Recognition of a MazG-like protein by an antibody Fv

The surface this antibody covers is made of helices and adjoining loops, with charged side chains surrounding a small nonpolar patch. It belongs to a bacterial NTP pyrophosphohydrolase MazG-like domain-containing protein.

Target sequence: MTELTRKIEVWAIDRNLHNADSKAQISKLTEEIGELASGVNKGNKDVIKDSIGDAYVVLTILAMQQKVDVRDCIDMAYQEIKGRTGRIVNGIYVKESDLK

Starting design: VH: QVQLQESGPGLVKPSQTLSLTCSFSGFSLATDRVSVGWIRQPSGKGLEWLAYIWPSDITYYNPSLKSRLTISKDTSKNQVSLKITSVTAADTAVYFCARDYGPFFEYWGQGTLVTVSS VL: DIQMTQSTSSLSASVGDRVTITCRASQRINYFLAWYQQKPGKAVKLLIYYTDYLMSGVPSRFSGSGSGTDYTLTISSLQQEDFATYFCQQGKNGLRTFGQGTKLEIK

Antibody residues are marked HC (heavy chain) or LC (light chain) and numbered sequentially along each chain; unmarked residues are the target's. All structures and binding changes are computed predictions, not observations.

Design 1. If we introduce Y to R at LC position 31, the prediction is looser binding. This CDR-L1 tyrosine rests against T2 and R6, whereas the arginine variant cannot be placed reliably. A positive charge beside R6 is plausibly repelled. The starting design is kept.

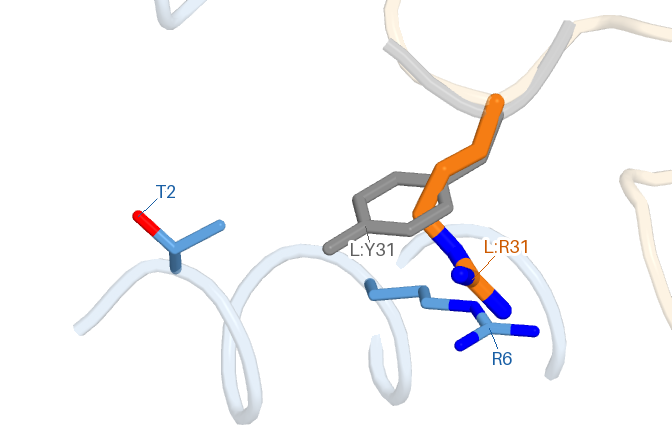
Y to R at LC position 31 near T2 and R6, with the old side chain gray, the new one orange and target residues blue. Here and below, any dashes link polar atoms that lie close in one sampled model; the description keeps to bonds found in a majority of the models.

Design 2. The mutations are I to N at HC position 58, Y to W at LC position 31 and F to Y at LC position 32; the computed verdict is beneficial. LC W31 retains T2 and R6 and also reaches R71, perhaps because its broader ring suits arginine's flat face. LC Y32 grazes E9, M64, D69 and R71, where phenylalanine leaned on D69. HC position 58 makes no lasting contact either way. Their contributions cannot be separated, and all three carry forward.

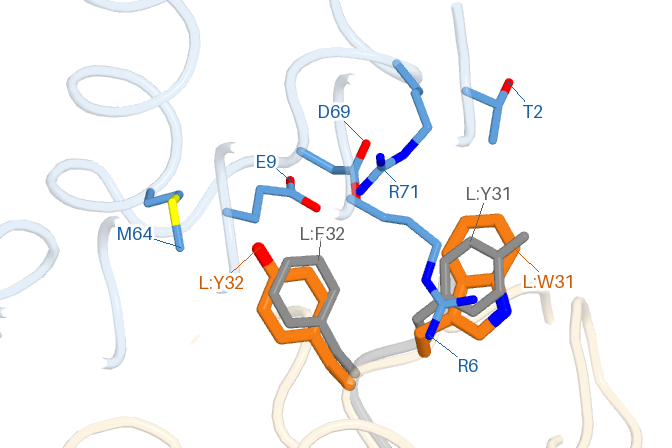
Y to W at LC position 31 and F to Y at LC position 32, near T2, R6, E9, D69 and R71.

Design 3. Together, D to K at HC position 32, Y to E at LC position 50 and Y to Q at LC position 53 are expected to leave binding much weaker. The complex becomes uncertain. Previously, the HC D32 backbone bonds to N16, both CDR-L2 tyrosines cover V10, and LC Y50 hydrogen-bonds to E9. Glutamate may both repel E9 and uncover nonpolar surface.

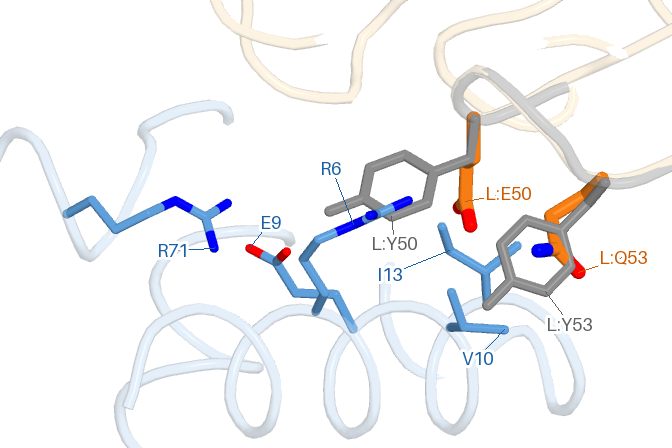
Y to E at LC position 50 and Y to Q at LC position 53, near E9 and V10.

Design 4. If we introduce N to K at LC position 30, Y to H at LC position 32 and D to M at LC position 52, predicted binding is far looser. No dependable structure emerges. Methionine cannot replace the salt bridge from LC D52 to R6, and the hydrogen bond from LC N30 to D69 may also be lost.

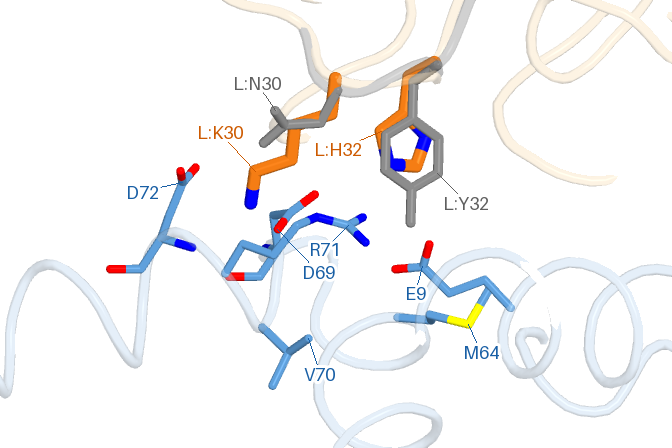
N to K at LC position 30 and Y to H at LC position 32, near D69 and R71.

Design 5. For R to N at HC position 33, W to H at LC position 31 and K to R at LC position 92, the computed verdict is strongly detrimental. The new contacts are unknown. HC R33 lies along N16, N19 and A20, and asparagine may be too short to cover that loop. Histidine shrinks the CDR-L1 ring, while arginine preserves the charge that pairs LC K92 with D72.

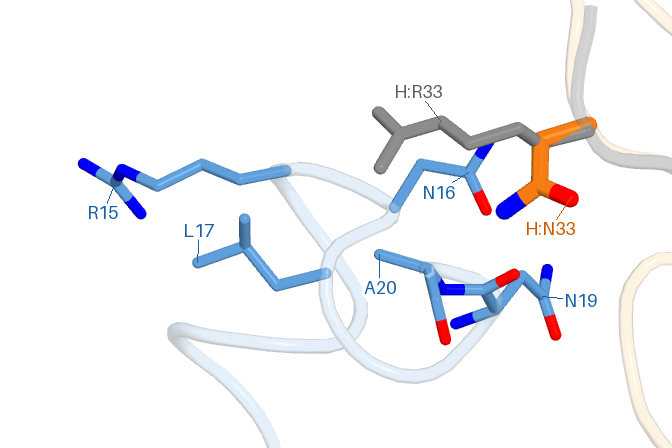
R to N at HC position 33, near N16, N19 and A20.

Design 6. Combining R to Y at HC position 33, Y to N at HC position 52 and Y to F at LC position 50 is predicted to weaken binding. The variant's placement is doubtful. Phenylalanine lacks the hydroxyl that bonds to E9, and replacing HC R33 may disturb the N16 loop. HC Y52 has only a glancing contact with K67 to lose.

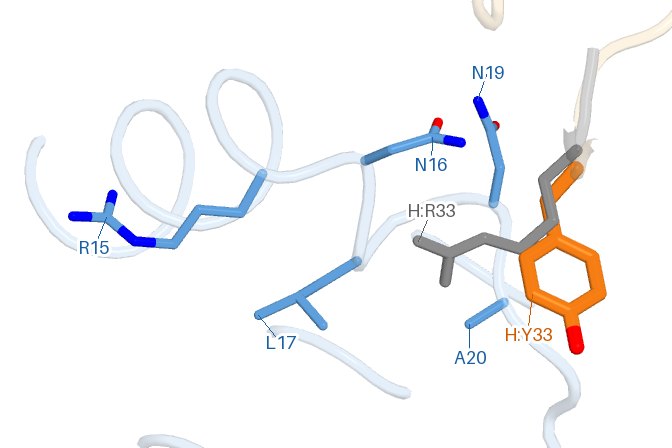
R to Y at HC position 33, near N16, N19 and A20.

Design 7. If we introduce Y to R at HC position 101, G to V at HC position 102 and Y to R at LC position 32, modelled binding is far looser. In the best design so far, CDR-H3 fits closely: HC Y101 lies against I13, N16 and H18, and the HC G102 backbone bonds to H18. Valine may crowd that approach, though there is no trustworthy structure to confirm it.

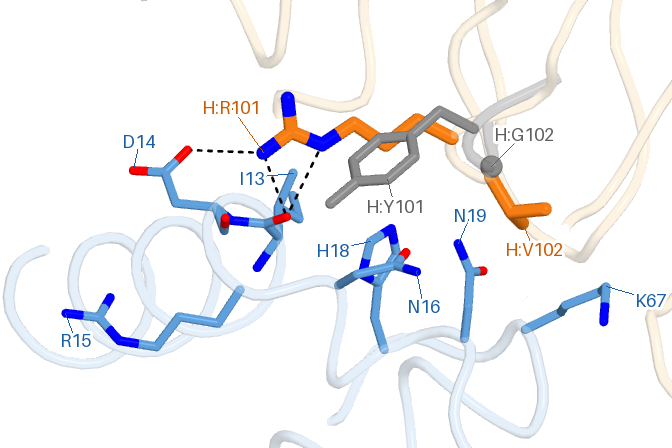
Y to R at HC position 101 and G to V at HC position 102, near I13, N16 and H18.

Design 8. The mutations are R to K at LC position 28, Y to S at LC position 50 and D to H at LC position 52; the computed verdict is strongly detrimental. The geometry is unresolved. Lysine could still pair with D72, so suspicion falls on losing the ring over E9 and V10 and the acid facing R6.

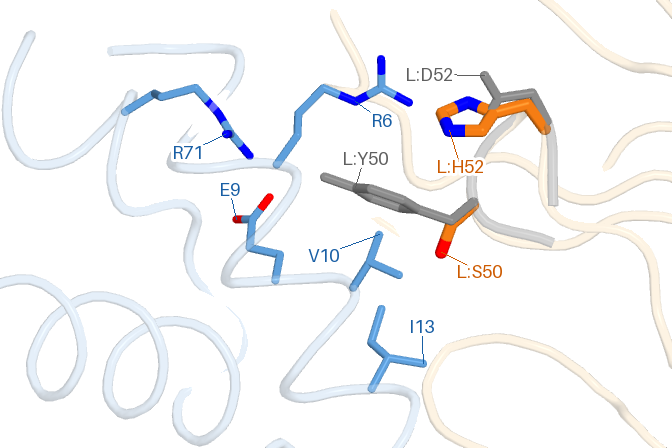
Y to S at LC position 50 and D to H at LC position 52, near R6, E9 and V10.

Design 9. Changing N to S at LC position 30 is expected to leave the antibody binding more tightly. Serine keeps the hydrogen bond to D69 and settles against R71. LC K92 gains a salt bridge to D69, while HC D32 loses its backbone bond to N16. The shorter side chain may let neighbors approach D69. This becomes the best design so far.

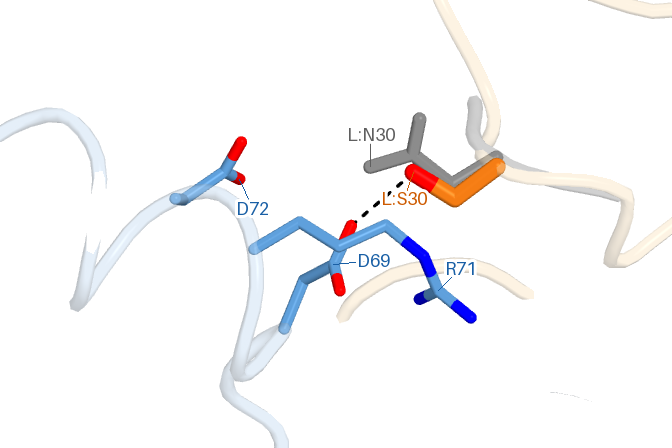
N to S at LC position 30, near D69, R71 and D72.

Design 10. If we introduce R to Y at HC position 33, Y to W at HC position 101 and N to Y at LC position 93, predicted binding loosens. HC Y33 keeps the backbone bond to N16 but gives up N19 and A20. HC W101 still covers I13, trading a bond to D14 for backbone-mediated bonds with I13 and H18. LC position 93 switches from the D69 backbone to D72. The new bonds apparently do not repay the losses.

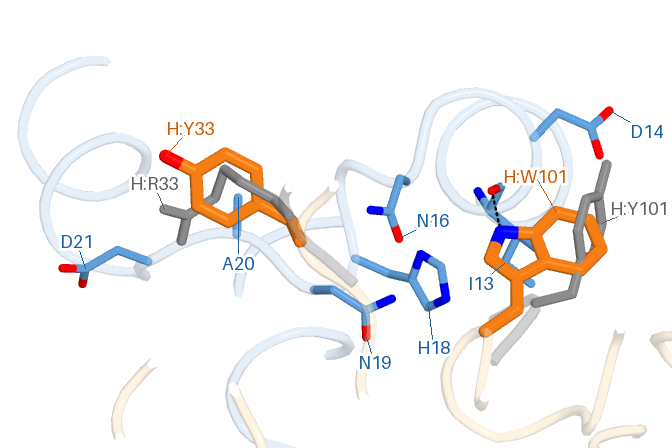
Y to W at HC position 101 and R to Y at HC position 33, near I13, D14, N16 and N19.

Design 11. For G to M at HC position 102 and Y to V at LC positions 49 and 50, the computed verdict is strongly detrimental. No clear binding mode results. The two tyrosines cover V10 and I13 and bond to E9 and D14. Valine has neither their reach nor their hydroxyl, and methionine may obstruct the approach to H18.

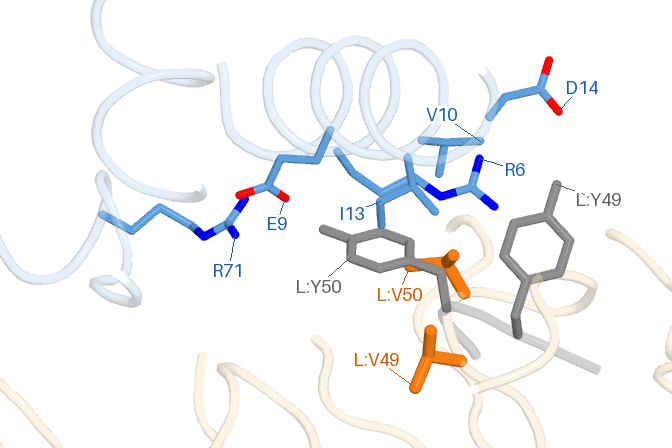
Y to V at LC positions 49 and 50, near E9, V10, I13 and D14.

Design 12. Together, W to M at HC position 54, T to I at LC position 51 and G to D at LC position 94 are predicted to leave binding much tighter. HC M54 stays against K67, and LC D94 in CDR-L3 now meets that lysine, plausibly helped by its opposite charge. LC I51 drops a faint contact with R6. Elsewhere, LC W31 gains T5 and a hydrogen bond to E9, while LC S30 releases D69 and LC Y50 loses its packing against R6. No single mutation can claim the gain, and all three carry forward.

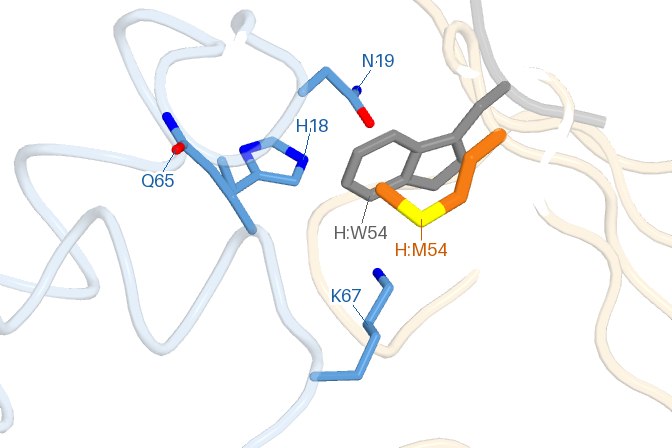
W to M at HC position 54, near H18, N19, Q65 and K67.

Design 13. If we introduce S to Y at HC position 35, G to N at HC position 102 and Y to E at LC position 50, expected binding is far looser. The model cannot settle on an arrangement. Small HC S35 and HC G102 bond to N19 and H18 respectively, where bulk may not fit, and glutamate again risks repelling E9.

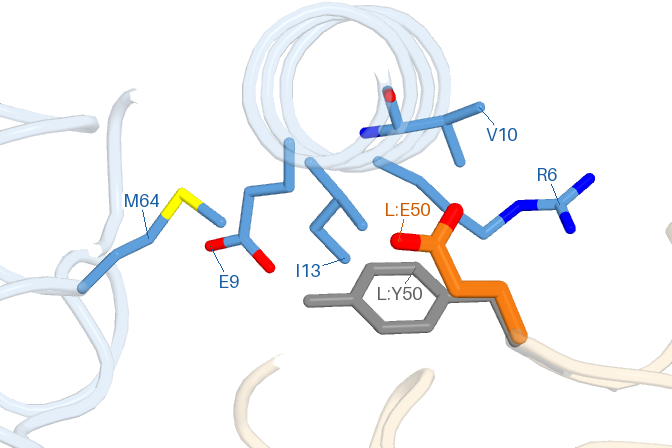
Y to E at LC position 50, near R6, E9, V10 and I13.

Design 14. The mutation is P to T at HC position 55; the computed verdict is strongly detrimental. Proline touches N19, and the threonine variant has no reliable placement. That contact alone hardly explains so large an effect; the rigid ring may hold CDR-H2 in shape.

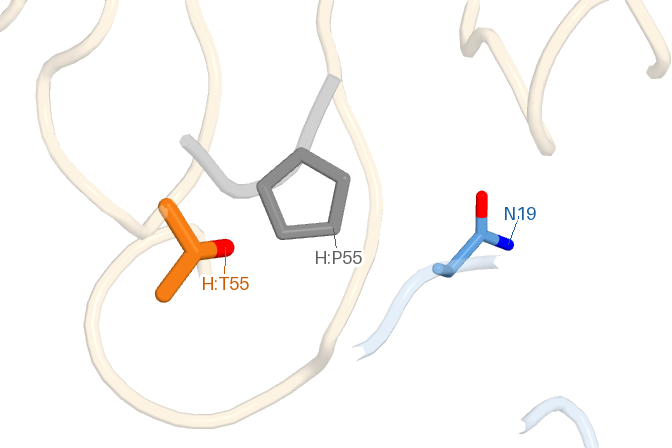
P to T at HC position 55, near N19.

Design 15. Changing Y to I at LC position 53 is predicted to leave binding about as tight. Isoleucine keeps V10 but loses R6, which LC Y50 now lies against, and LC Y49 slips off V10. A nonpolar side chain seems sufficient here. Design 12 remains the best design so far.

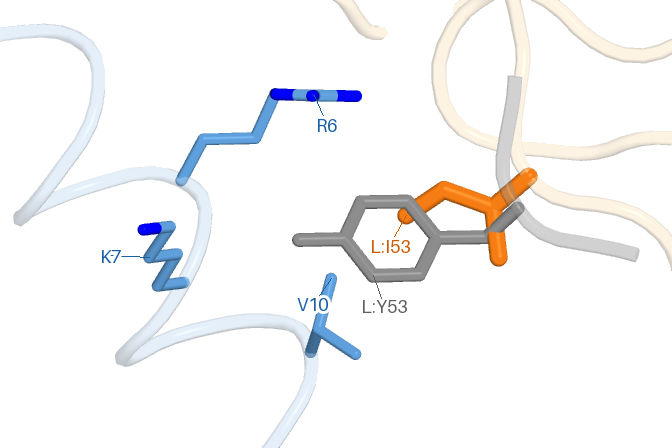
Y to I at LC position 53, near R6, K7 and V10.

Design 16. If we introduce R to K at HC position 33, G to L at HC position 102 and Y to L at LC position 32, modelled binding is far looser. The resulting contacts are uncertain. Leucine cannot reproduce the bond from LC Y32 to E9 and may crowd H18 in CDR-H3. Lysine keeps arginine's charge but has fewer hydrogen-bond donors for the N19 backbone.

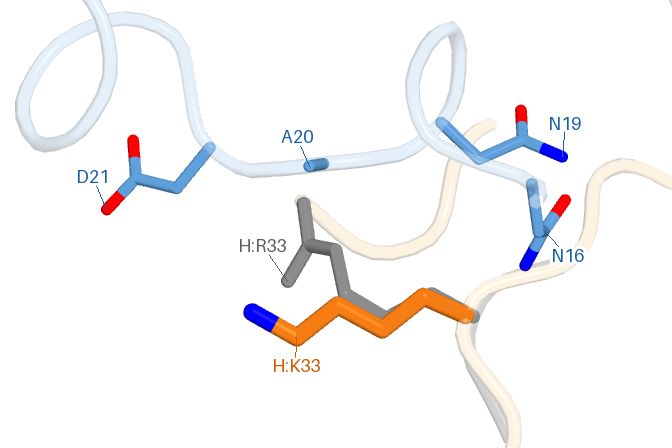
R to K at HC position 33, near N16, N19 and A20.

Design 17. For V to G at HC position 34, Y to N at HC position 52 and D to T at LC position 52, the computed verdict is strongly detrimental. The antibody sits differently, and none of the new residues holds a stable contact. Losing the LC D52 salt bridge to R6 and the HC Y52 ring against K67 may unseat it, and glycine may loosen CDR-H1.

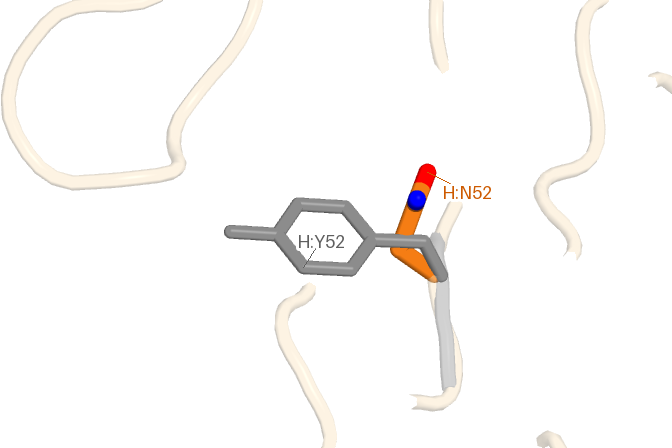
Y to N at HC position 52.

Design 18. Changing W to S at LC position 31 is expected to leave binding about as tight. Tryptophan spans T2, T5, R6, E9 and R71, while serine touches only R6. LC S30 moves its hydrogen bond from R71 to D69, LC Y32 bonds to R71, and LC Y53 loses R6. These adjustments may compensate, suggesting that the large ring is dispensable. The mutation is not retained.

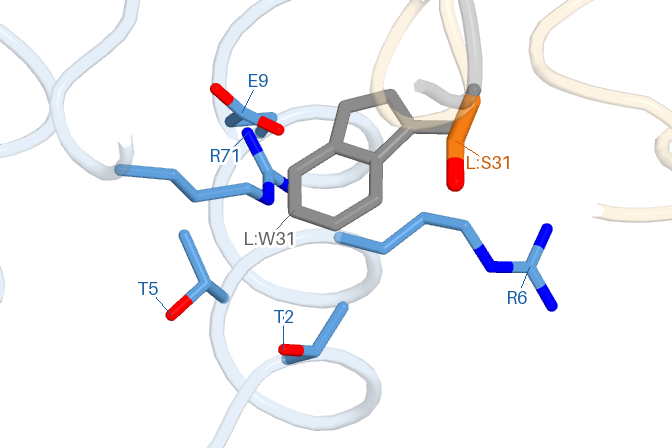
W to S at LC position 31, near T2, T5, R6, E9 and R71.

Design 12 is the best overall, with a confidently modelled interface and far better predicted binding than the start. Its new residues are HC M54, HC N58, LC S30, LC W31, LC Y32, LC I51 and LC D94.

Final design: VH: QVQLQESGPGLVKPSQTLSLTCSFSGFSLATDRVSVGWIRQPSGKGLEWLAYIMPSDNTYYNPSLKSRLTISKDTSKNQVSLKITSVTAADTAVYFCARDYGPFFEYWGQGTLVTVSS VL: DIQMTQSTSSLSASVGDRVTITCRASQRISWYLAWYQQKPGKAVKLLIYYIDYLMSGVPSRFSGSGSGTDYTLTISSLQQEDFATYFCQQGKNDLRTFGQGTKLEIK

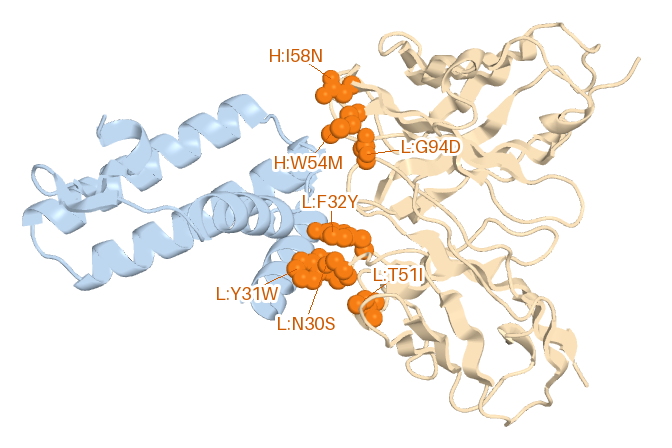
The final complex, with the target pale blue, the antibody pale orange and side chains that differ from the start as orange spheres.

Along the helix from R6 to D14, the predictions favor an acid at LC position 52 facing R6, and tyrosines at LC positions 32 and 50 and HC position 101, whose rings cover the surface while their hydroxyls bond to E9 or D14. Against the stretch from N16 to A20, they favor arginine at HC position 33, proline at HC position 55 and glycine at HC position 102. Around K67, they favor HC Y52, HC M54 and acidic LC D94, and near D69 and R71, a small polar residue at LC position 30. Only the preferences at HC position 55 and LC position 30 rest on single mutations; the others are inferred from combinations.

LC position 53 tolerates isoleucine, and LC position 31 tolerates serine but fares worse with arginine. The predictions favor avoiding like charges beside R6 or E9, added bulk against H18, and loss of the CDR-H2 proline.